# Nanobody mutations against a response regulatory domain

The target is a response regulatory domain-containing protein from Alphaproteobacteria.

Target sequence: MTELCRVLYVDDDPDLRSMAELALGTVGGLAVTLCADGAQAPMLARVSQAQMVLLDVVMPGLDGPGTLAALRADDFTASLPVLFVTAKDTDAERAELLALGAVGVITKPLDLMGMAAQVKAIWAGLPGE

Starting nanobody, numbered sequentially along the chain: EVQLVESGGGTVQPGGSLRLSCEVSGTISSVAYYGWDRQAPGKQRELVATILSDGRPFYADSVKGRFAISRDKDKNTVYLEMNNLKPEDTAVYYCDVLSLDDDDGRWEASWGQGTQVTVSS

This is the structural model for those sequences.
């Protein structure tokens, strides 16, 4: 079982990208690549060798679901586990995001001290493929 | 539909240089990236260089400082300048693009048939 070391965080909000780097990188010890534009996520995931993508749902231009579709269209990123990040965590929204193929959902506001442990726990629960 | 045609490959001695070209045709409205991959016999396909829609280039560690990717928007052509070539650079080089299909709103990865680069003494 490969340990989680490298993640891509996709969010158009520069403050949230900075907070994610603190939570996942500084606190969590992960190598974090930050992505402001969902259309760039497939190549940034590939060049950083990301093992998992954390993906904001609401973004201008290409939103979270659209970015997931772009990741799935690229053979090199098509199988990457995706976690959606959302401010709204209703049962209906969670079900929709999981139906798109996400492996989980993380609710805003970002938990600076606990987010990395949550992400690592989700990773550890994934099938060994 | 997007079509890609690579050219510029050939045989060179170690230390030599080549310039690969990739002509991109078809309707291109939104592009996530252009790139070059390579595949040596018996090896998996690997990233060589990419240029994002905002112009930022990225390179594999094995080619940094020796290769340069660029794009000519007027000619719809992507280039790979390869300098100080080594035998381990021998491979088929593929140009690729990730683009949005205007008609159905779906992202599509496209690549060409490849061009052979051989570096031998």
């Amino acid at each position: 079982m490969t340990e989680l070391c490298r993640v891509l965080y996709v969010d158009d909000d520069p403050d949230l990208r900075s907070m994610a780097e603190l939570a996942l990188g500084t606190v969590g010890g992960l190598a974090v690549t930050l992505c402001a534009d969902g259309a760039q996520a497939p190549m940034l995931a590939r060049v950083s060798q990301a093992q998992m993508v954390l993906l904001d749902v609401v973004m201008p231009g290409l939103d979270g679901p659209g970015t997931l579709a772009a990741l799935r269209a690229d053979d090199f990123t098509a199988s990457l586990p995706v976690l959606f990040v959302t401010a709204k965590d209703t049962d209906a929204e969670r079900a929709e995001l999981l139906a798109l193929g996400a492996v989980g959902v993380i609710t805003k506001p970002l938990d600076l001290m606990g987010m990395a442990a949550q992400v690592k726990a989700i990773w550890a629960g994934l099938p060994g493929e | 539909e997007v079509q890609l045609v690579e050219s510029g490959g050939g045989t060179v001695q170690p230390g030599g240089s080549l310039r690969l070209s990739c002509e991109v045709s078809g309707t291109i409205s939104s592009v996530a990236y252009y790139g070059w991959d390579r595949q040596a016999p018996g090896k998996q396909r690997e990233l060589v260089a990419t240029i994002l829609s905002d112009g930022r280039p990225f390179y594999a560690d094995s080619v940094k400082g020796r290769f340069a990717i660029s794009r000519d928007k007027d000619k719809n052509t992507v280039y790979l300048e390869m300098n100080n070539l080594k035998p381990e650079d021998t491979a088929v080089y593929y140009c690729d693009v990730l683009s949005l299909d205007d008609d159905d709103g779906r992202w599509e990865a496209s690549w060409g048939q490849g061009t052979q680069v051989t570096v031998s003494s």

All structures and outcomes here come from computational prediction, and none has been tested in the laboratory.

## Around the target's Q40 and M43

Round 1 makes the mutation D54->S in the binder's CDR2, where the aspartate hydrogen-bonds to the target's Q40. The calculation strongly disfavors it, so the starting design remains the parent, the design on which each new mutation is made. The variant has no reliable placement on the target, leaving no new contacts to inspect. Serine is shorter and uncharged, and it may fail to reach Q40 or to support the shape of the loop.

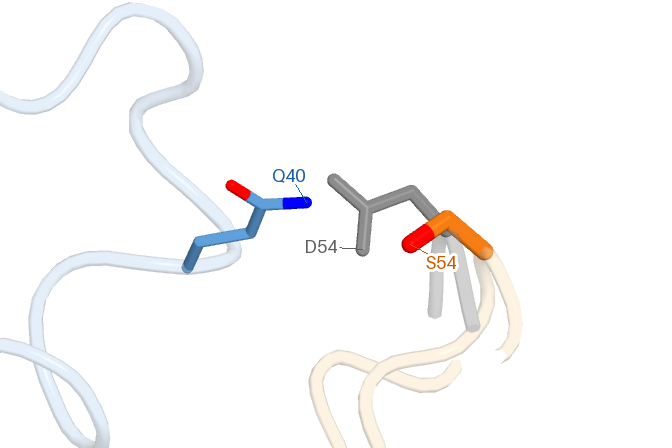
D54->S overlaid on the parent's pose near target Q40, with the old side chain gray, the new one orange and the target blue. Each close-up shows one of several predicted models, with close polar atoms joined by dashes; the text counts only contacts that most of the models share.

In round 2, Y33->I replaces a CDR1 tyrosine that rests against the target's M43 and D74 and hydrogen-bonds to D74. This is heavily disfavored, and the model cannot settle on a complex. Isoleucine is hydrophobic, but it probably cannot replace a residue that offers both a flat ring for packing and a hydroxyl at its tip.

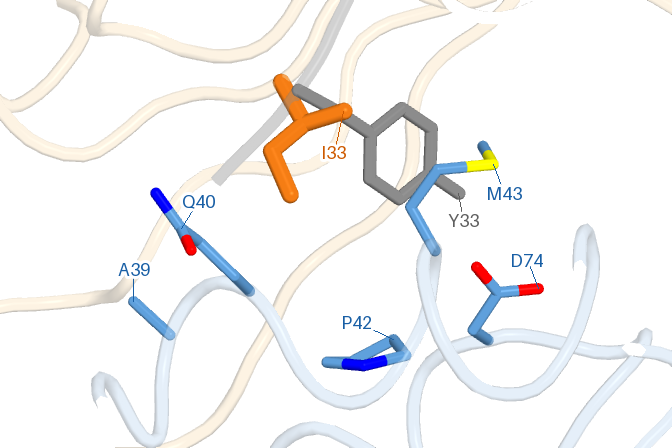
Y33->I overlaid on the parent's pose, with target P42, M43 and D74.

Round 3 tries L98->I in CDR3, at a leucine lying against P42 and A73, which belong to different target helices. The variant fares far worse than the parent and docks without confidence. The two side chains are isomers, so shape is the likely issue: isoleucine branches closer to the backbone and may fit poorly between the helices.

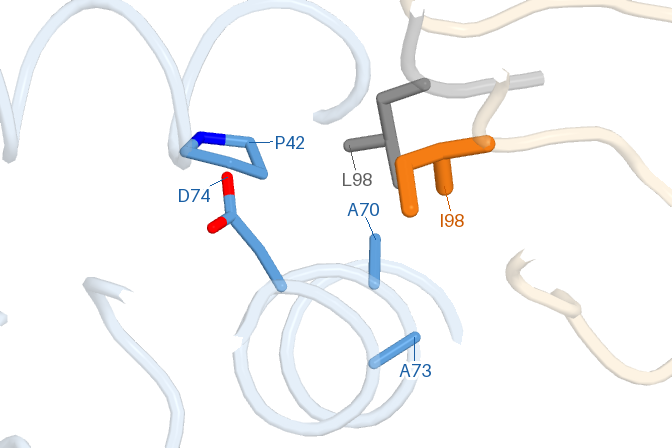
L98->I beside target P42, A70, A73 and D74.

Round 4 combines Y33->D with F58->I. The binder's Y33 touches M43 and D74, while its F58, in CDR2, covers the target's L44 and V47. The calculation is strongly against the pair, and no dependable pose emerges. An aspartate could repel D74, and isoleucine offers less surface than phenylalanine. Since replacing Y33 alone is already costly, this round says little about position 58.

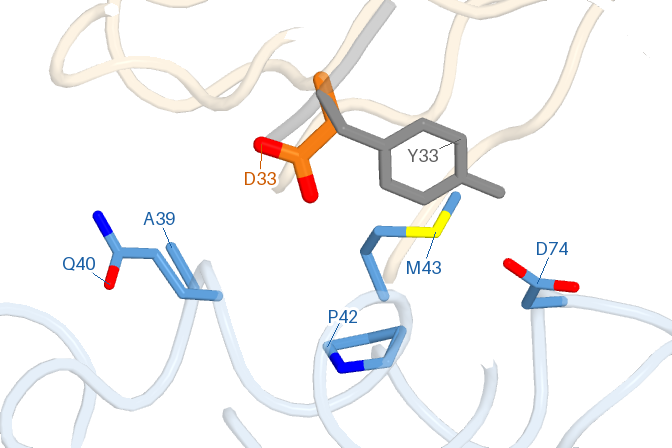
Y33->D overlaid on the parent's pose, with target Q40, M43 and D74.

Round 5 introduces L52->D at a CDR2 leucine that leans on the target's Q40 and M43. It is disfavored by a wide margin, with the binder's position left uncertain. A plausible cause is that a carboxylate beside methionine gives up contact with water and gains no charged partner.

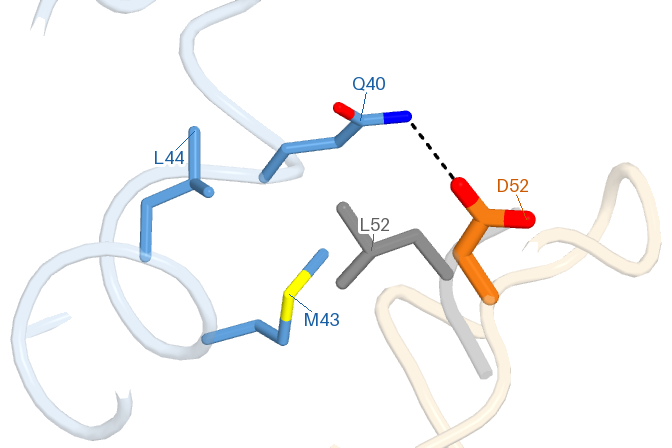
L52->D next to target Q40, M43 and L44.

## CDR3 and its surroundings

The mutation in round 6 is R106->Q, at a CDR3 arginine with no lasting contact to the target. The calculation favors it, and this variant becomes the parent. The glutamine makes no regular contact either, so the interface does not explain the gain. Removing a positive charge might alter how the loop sits.

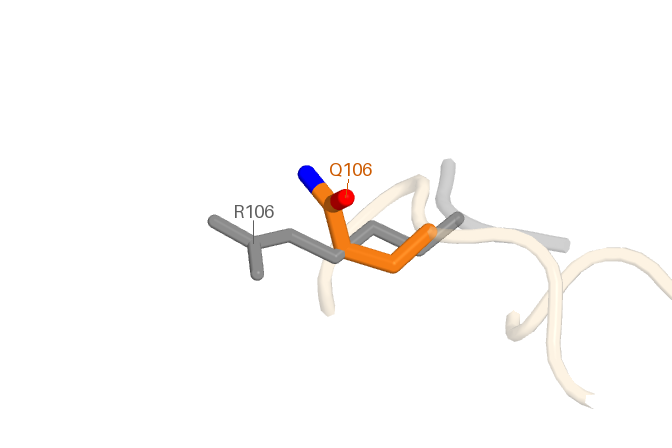
R106->Q, with no target residue near enough to be shown.

Round 7 moves one position along with W107->F. The binder's tryptophan lies across L62 in a target loop and A69 and A70 in the following helix. The change is sharply disfavored, and the complex is no longer predicted with confidence. Alanines leave a shallow hydrophobic surface, which the broad indole ring probably covers better than a phenyl ring can.

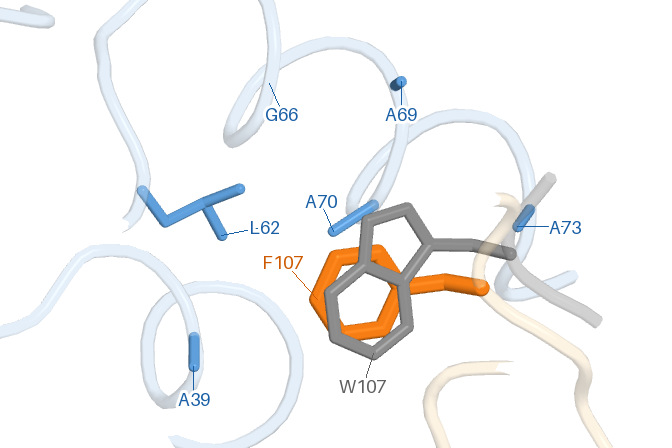
W107->F among target L62, G66, A69 and A70.

Round 8 pairs P57->I in CDR2 with D104->T in CDR3, neither of which touches the target consistently in the parent. Together they are strongly disfavored and yield no trustworthy pose. No direct contact accounts for this. Proline restricts the backbone and aspartate often stabilizes turns, so either mutation could disturb a loop.

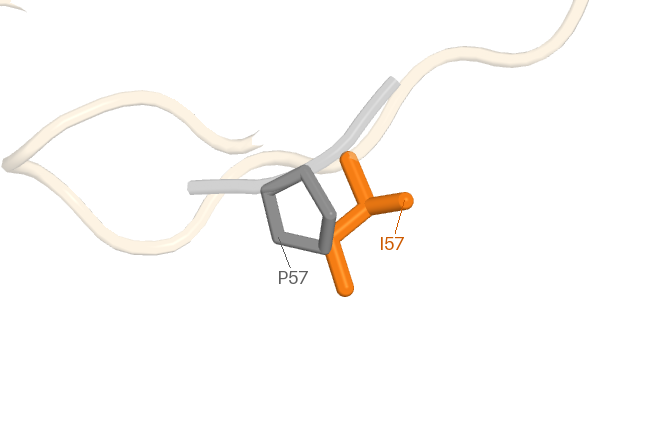
P57->I, with no target residue within drawing range.

In round 9, L100->M changes another CDR3 residue that has no stable target contact. The calculation is indifferent, and the parent is kept. Methionine also stays clear of the target, although the binder's L52 loses a contact with L44. The position seems to tolerate an exchange of similar hydrophobic side chains.

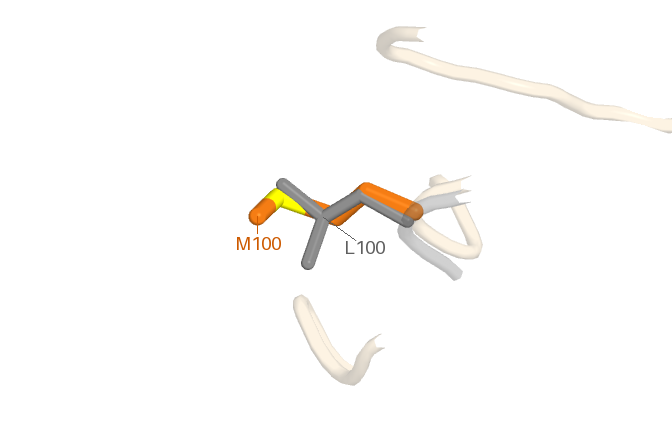
L100->M, with no target residue close enough to appear.

Round 10 tests A109->Q, at a CDR3 alanine that only grazes the target's A73. This mutation is favored and joins R106->Q in the parent. The glutamine settles against D74 and D75 and hydrogen-bonds to the backbone of D75, while the binder's framework W111 gains its own hydrogen bond to D75. A longer, neutral polar side chain probably suits this acidic loop because it can reach it and donate a hydrogen bond without adding negative charge.

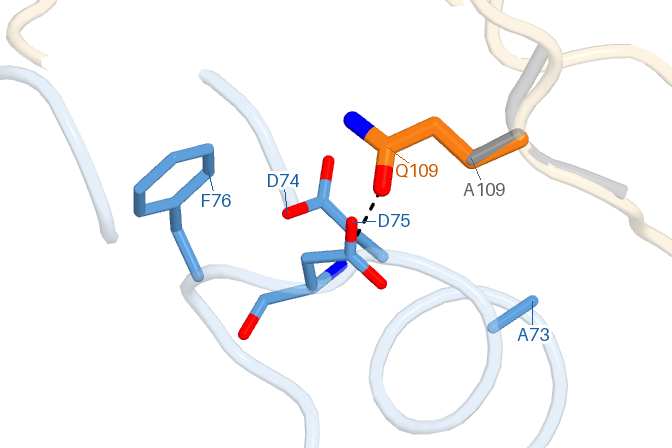
A109->Q alongside target A73, D74, D75 and F76.

## The target's helical surfaces

Round 11 makes T50->D in CDR2, where threonine sits against the target's M43. The calculation disfavors it, and the parent stands. The aspartate still touches M43 and forms a salt bridge with the target's R46, which the binder's Y33 now also reaches with a hydrogen bond. Elsewhere, binder L47 trades M43 for V47, D54 loses its bond to Q40, and Q109 no longer rests on D75. The salt bridge apparently does not repay these shifts and the cost of placing a charge beside methionine.

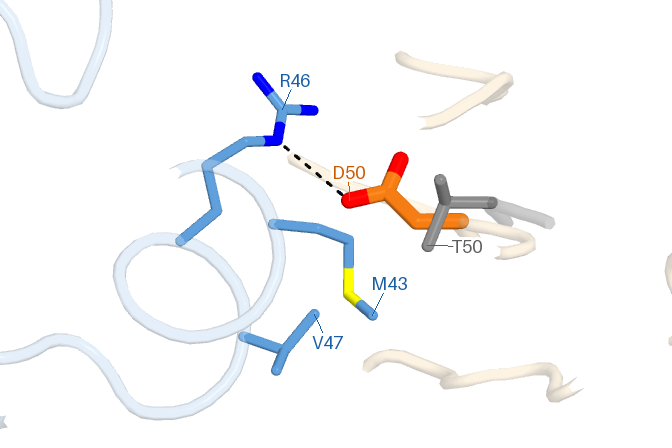
T50->D with target M43, R46 and V47.

Round 12 applies W107->F to the current parent, whose tryptophan still covers the target's L62, A69 and A70. The variant is strongly disfavored. This time it does dock, with phenylalanine on the same target residues, while M43 loses the binder's L47 and gains its F58. Touching the same residues need not mean covering them equally well, and the smaller ring is again the likely weakness.

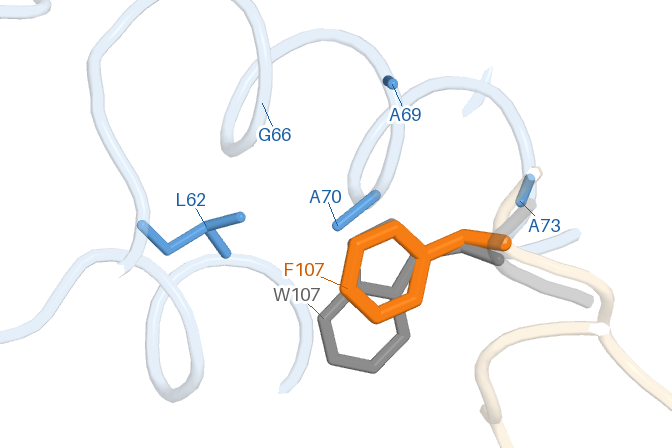
W107->F against target L62, A69 and A70.

Round 13 brings F58->Y to the binder ring that lies on the target's L44 and V47. It is neither favored nor disfavored, so phenylalanine stays. Tyrosine keeps the same contacts, which suggests that the ring does the work and the hydroxyl adds little.

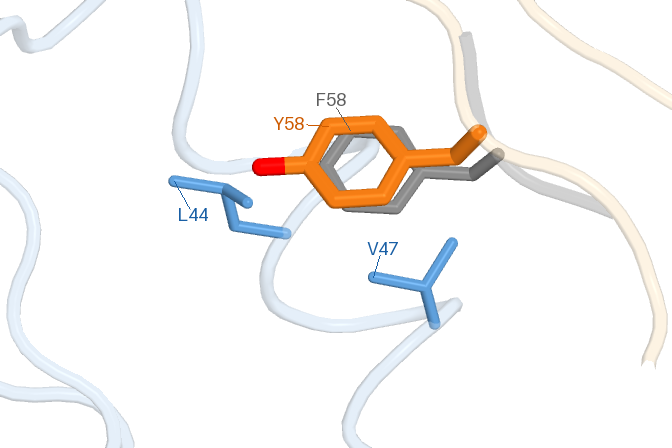
F58->Y over target L44 and V47.

Round 14 combines S53->G, at a CDR2 serine with no persistent target contact, with W107->F over the target's L62, A69 and A70. The calculation weighs heavily against this variant. Glycine stays off the target, and phenylalanine keeps the tryptophan's partners. The binder's R56 gains a salt bridge to target D37 and F58 reaches M43, but Y33 and L52 leave M43 and D54 loses its bond to Q40. W107->F is damaging enough by itself that the effect of glycine cannot be judged.

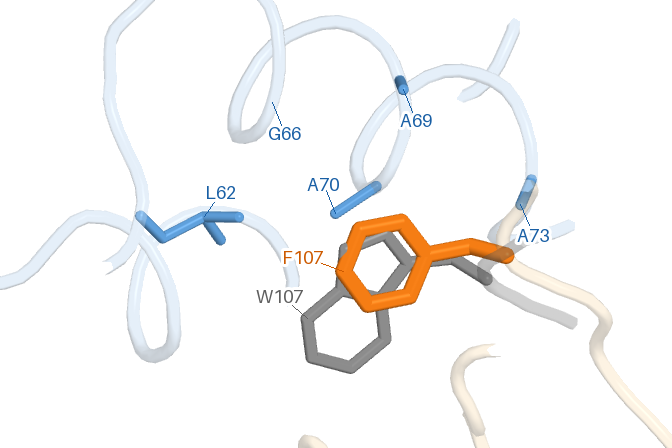
W107->F beside target L62, G66, A69 and A70.

## Near the target's A39

Round 15 joins A32->D in CDR1 with F58->E. The binder's alanine just brushes the target's A39, and the phenylalanine covers L44 and V47. The pair is severely disfavored, and the model finds no convincing complex. Both mutations put a carboxylate next to nonpolar target side chains, so either could be responsible.

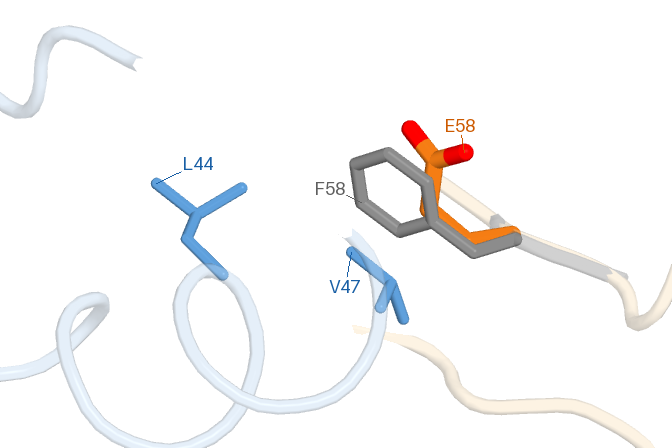
F58->E overlaid on the parent's pose, with target L44 and V47.

Round 16 makes A32->L, at the same light contact with A39, together with S99->Y, at a CDR3 serine that has no regular target partner. The calculation favors the pair, and both are carried forward. L32 nestles against the target's A39 and L62, while Y99 makes no sustained contact. The binder's L52 now reaches A39, F58 reaches M43, and R56 forms a salt bridge with target D37. Meanwhile D54 and R56 give up their hydrogen bonds to Q40, and L98 leaves P42.

Added hydrophobic packing by L32 is a reasonable explanation, but Y99 may contribute indirectly, and neither is tested alone. The loss of the Q40 bonds also suggests that the cost of D54->S in round 1 involves more than a missing hydrogen bond.

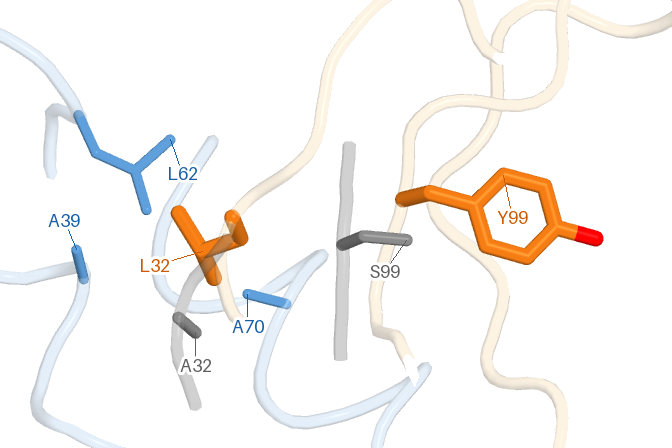
A32->L and S99->Y, with target A39, L62 and A70.

## The whole interface

The best design overall carries A32->L, S99->Y, R106->Q and A109->Q. The calculation favors it far above the starting nanobody and predicts its interface with confidence.

Final sequence: EVQLVESGGGTVQPGGSLRLSCEVSGTISSVLYYGWDRQAPGKQRELVATILSDGRPFYADSVKGRFAISRDKDKNTVYLEMNNLKPEDTAVYYCDVLYLDDDDGQWEQSWGQGTQVTVSS

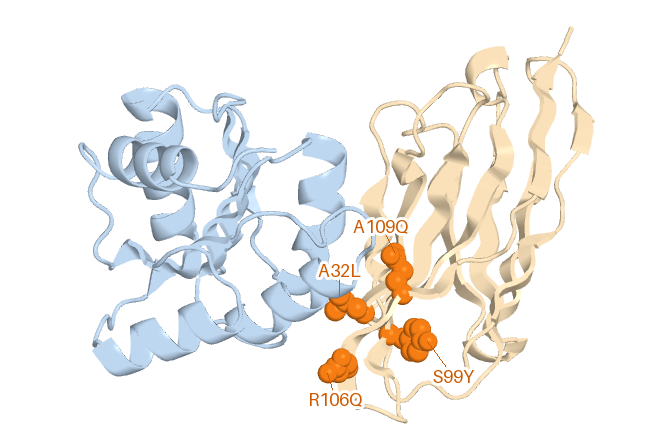
The final complex, with the target pale blue, the binder pale orange and the side chains that differ from the start as orange spheres.

## What the predictions favor against this target

The predictions favor well-fitted, largely nonpolar coverage of the target's helices. On the binder, that means tyrosine at 33 to meet M43 and bond to D74, leucine at 52 and 98, an aromatic ring at 58 over L44 and V47, and tryptophan at 107 near A69. Threonine is preferred to aspartate at 50, and leucine at 32 is favored in combination with Y99.

Polar groups complete the interface. Binder Q109 and W111 hydrogen-bond to the target's D75, and binder R56 pairs with target D37. The binder's own D37 pairs with target R46, and its framework L47 and R45 add packing on M43 and F76 respectively, although these framework residues are never varied. Aspartate at 54 and glutamine at 106 are also preferred, for reasons the final contacts do not reveal.

The calculation argues against placing carboxylates on the hydrophobic surface around M43, even when a salt bridge results. It also argues against shrinking Y33 or W107, and against assuming that isoleucine can stand in for leucine at 98.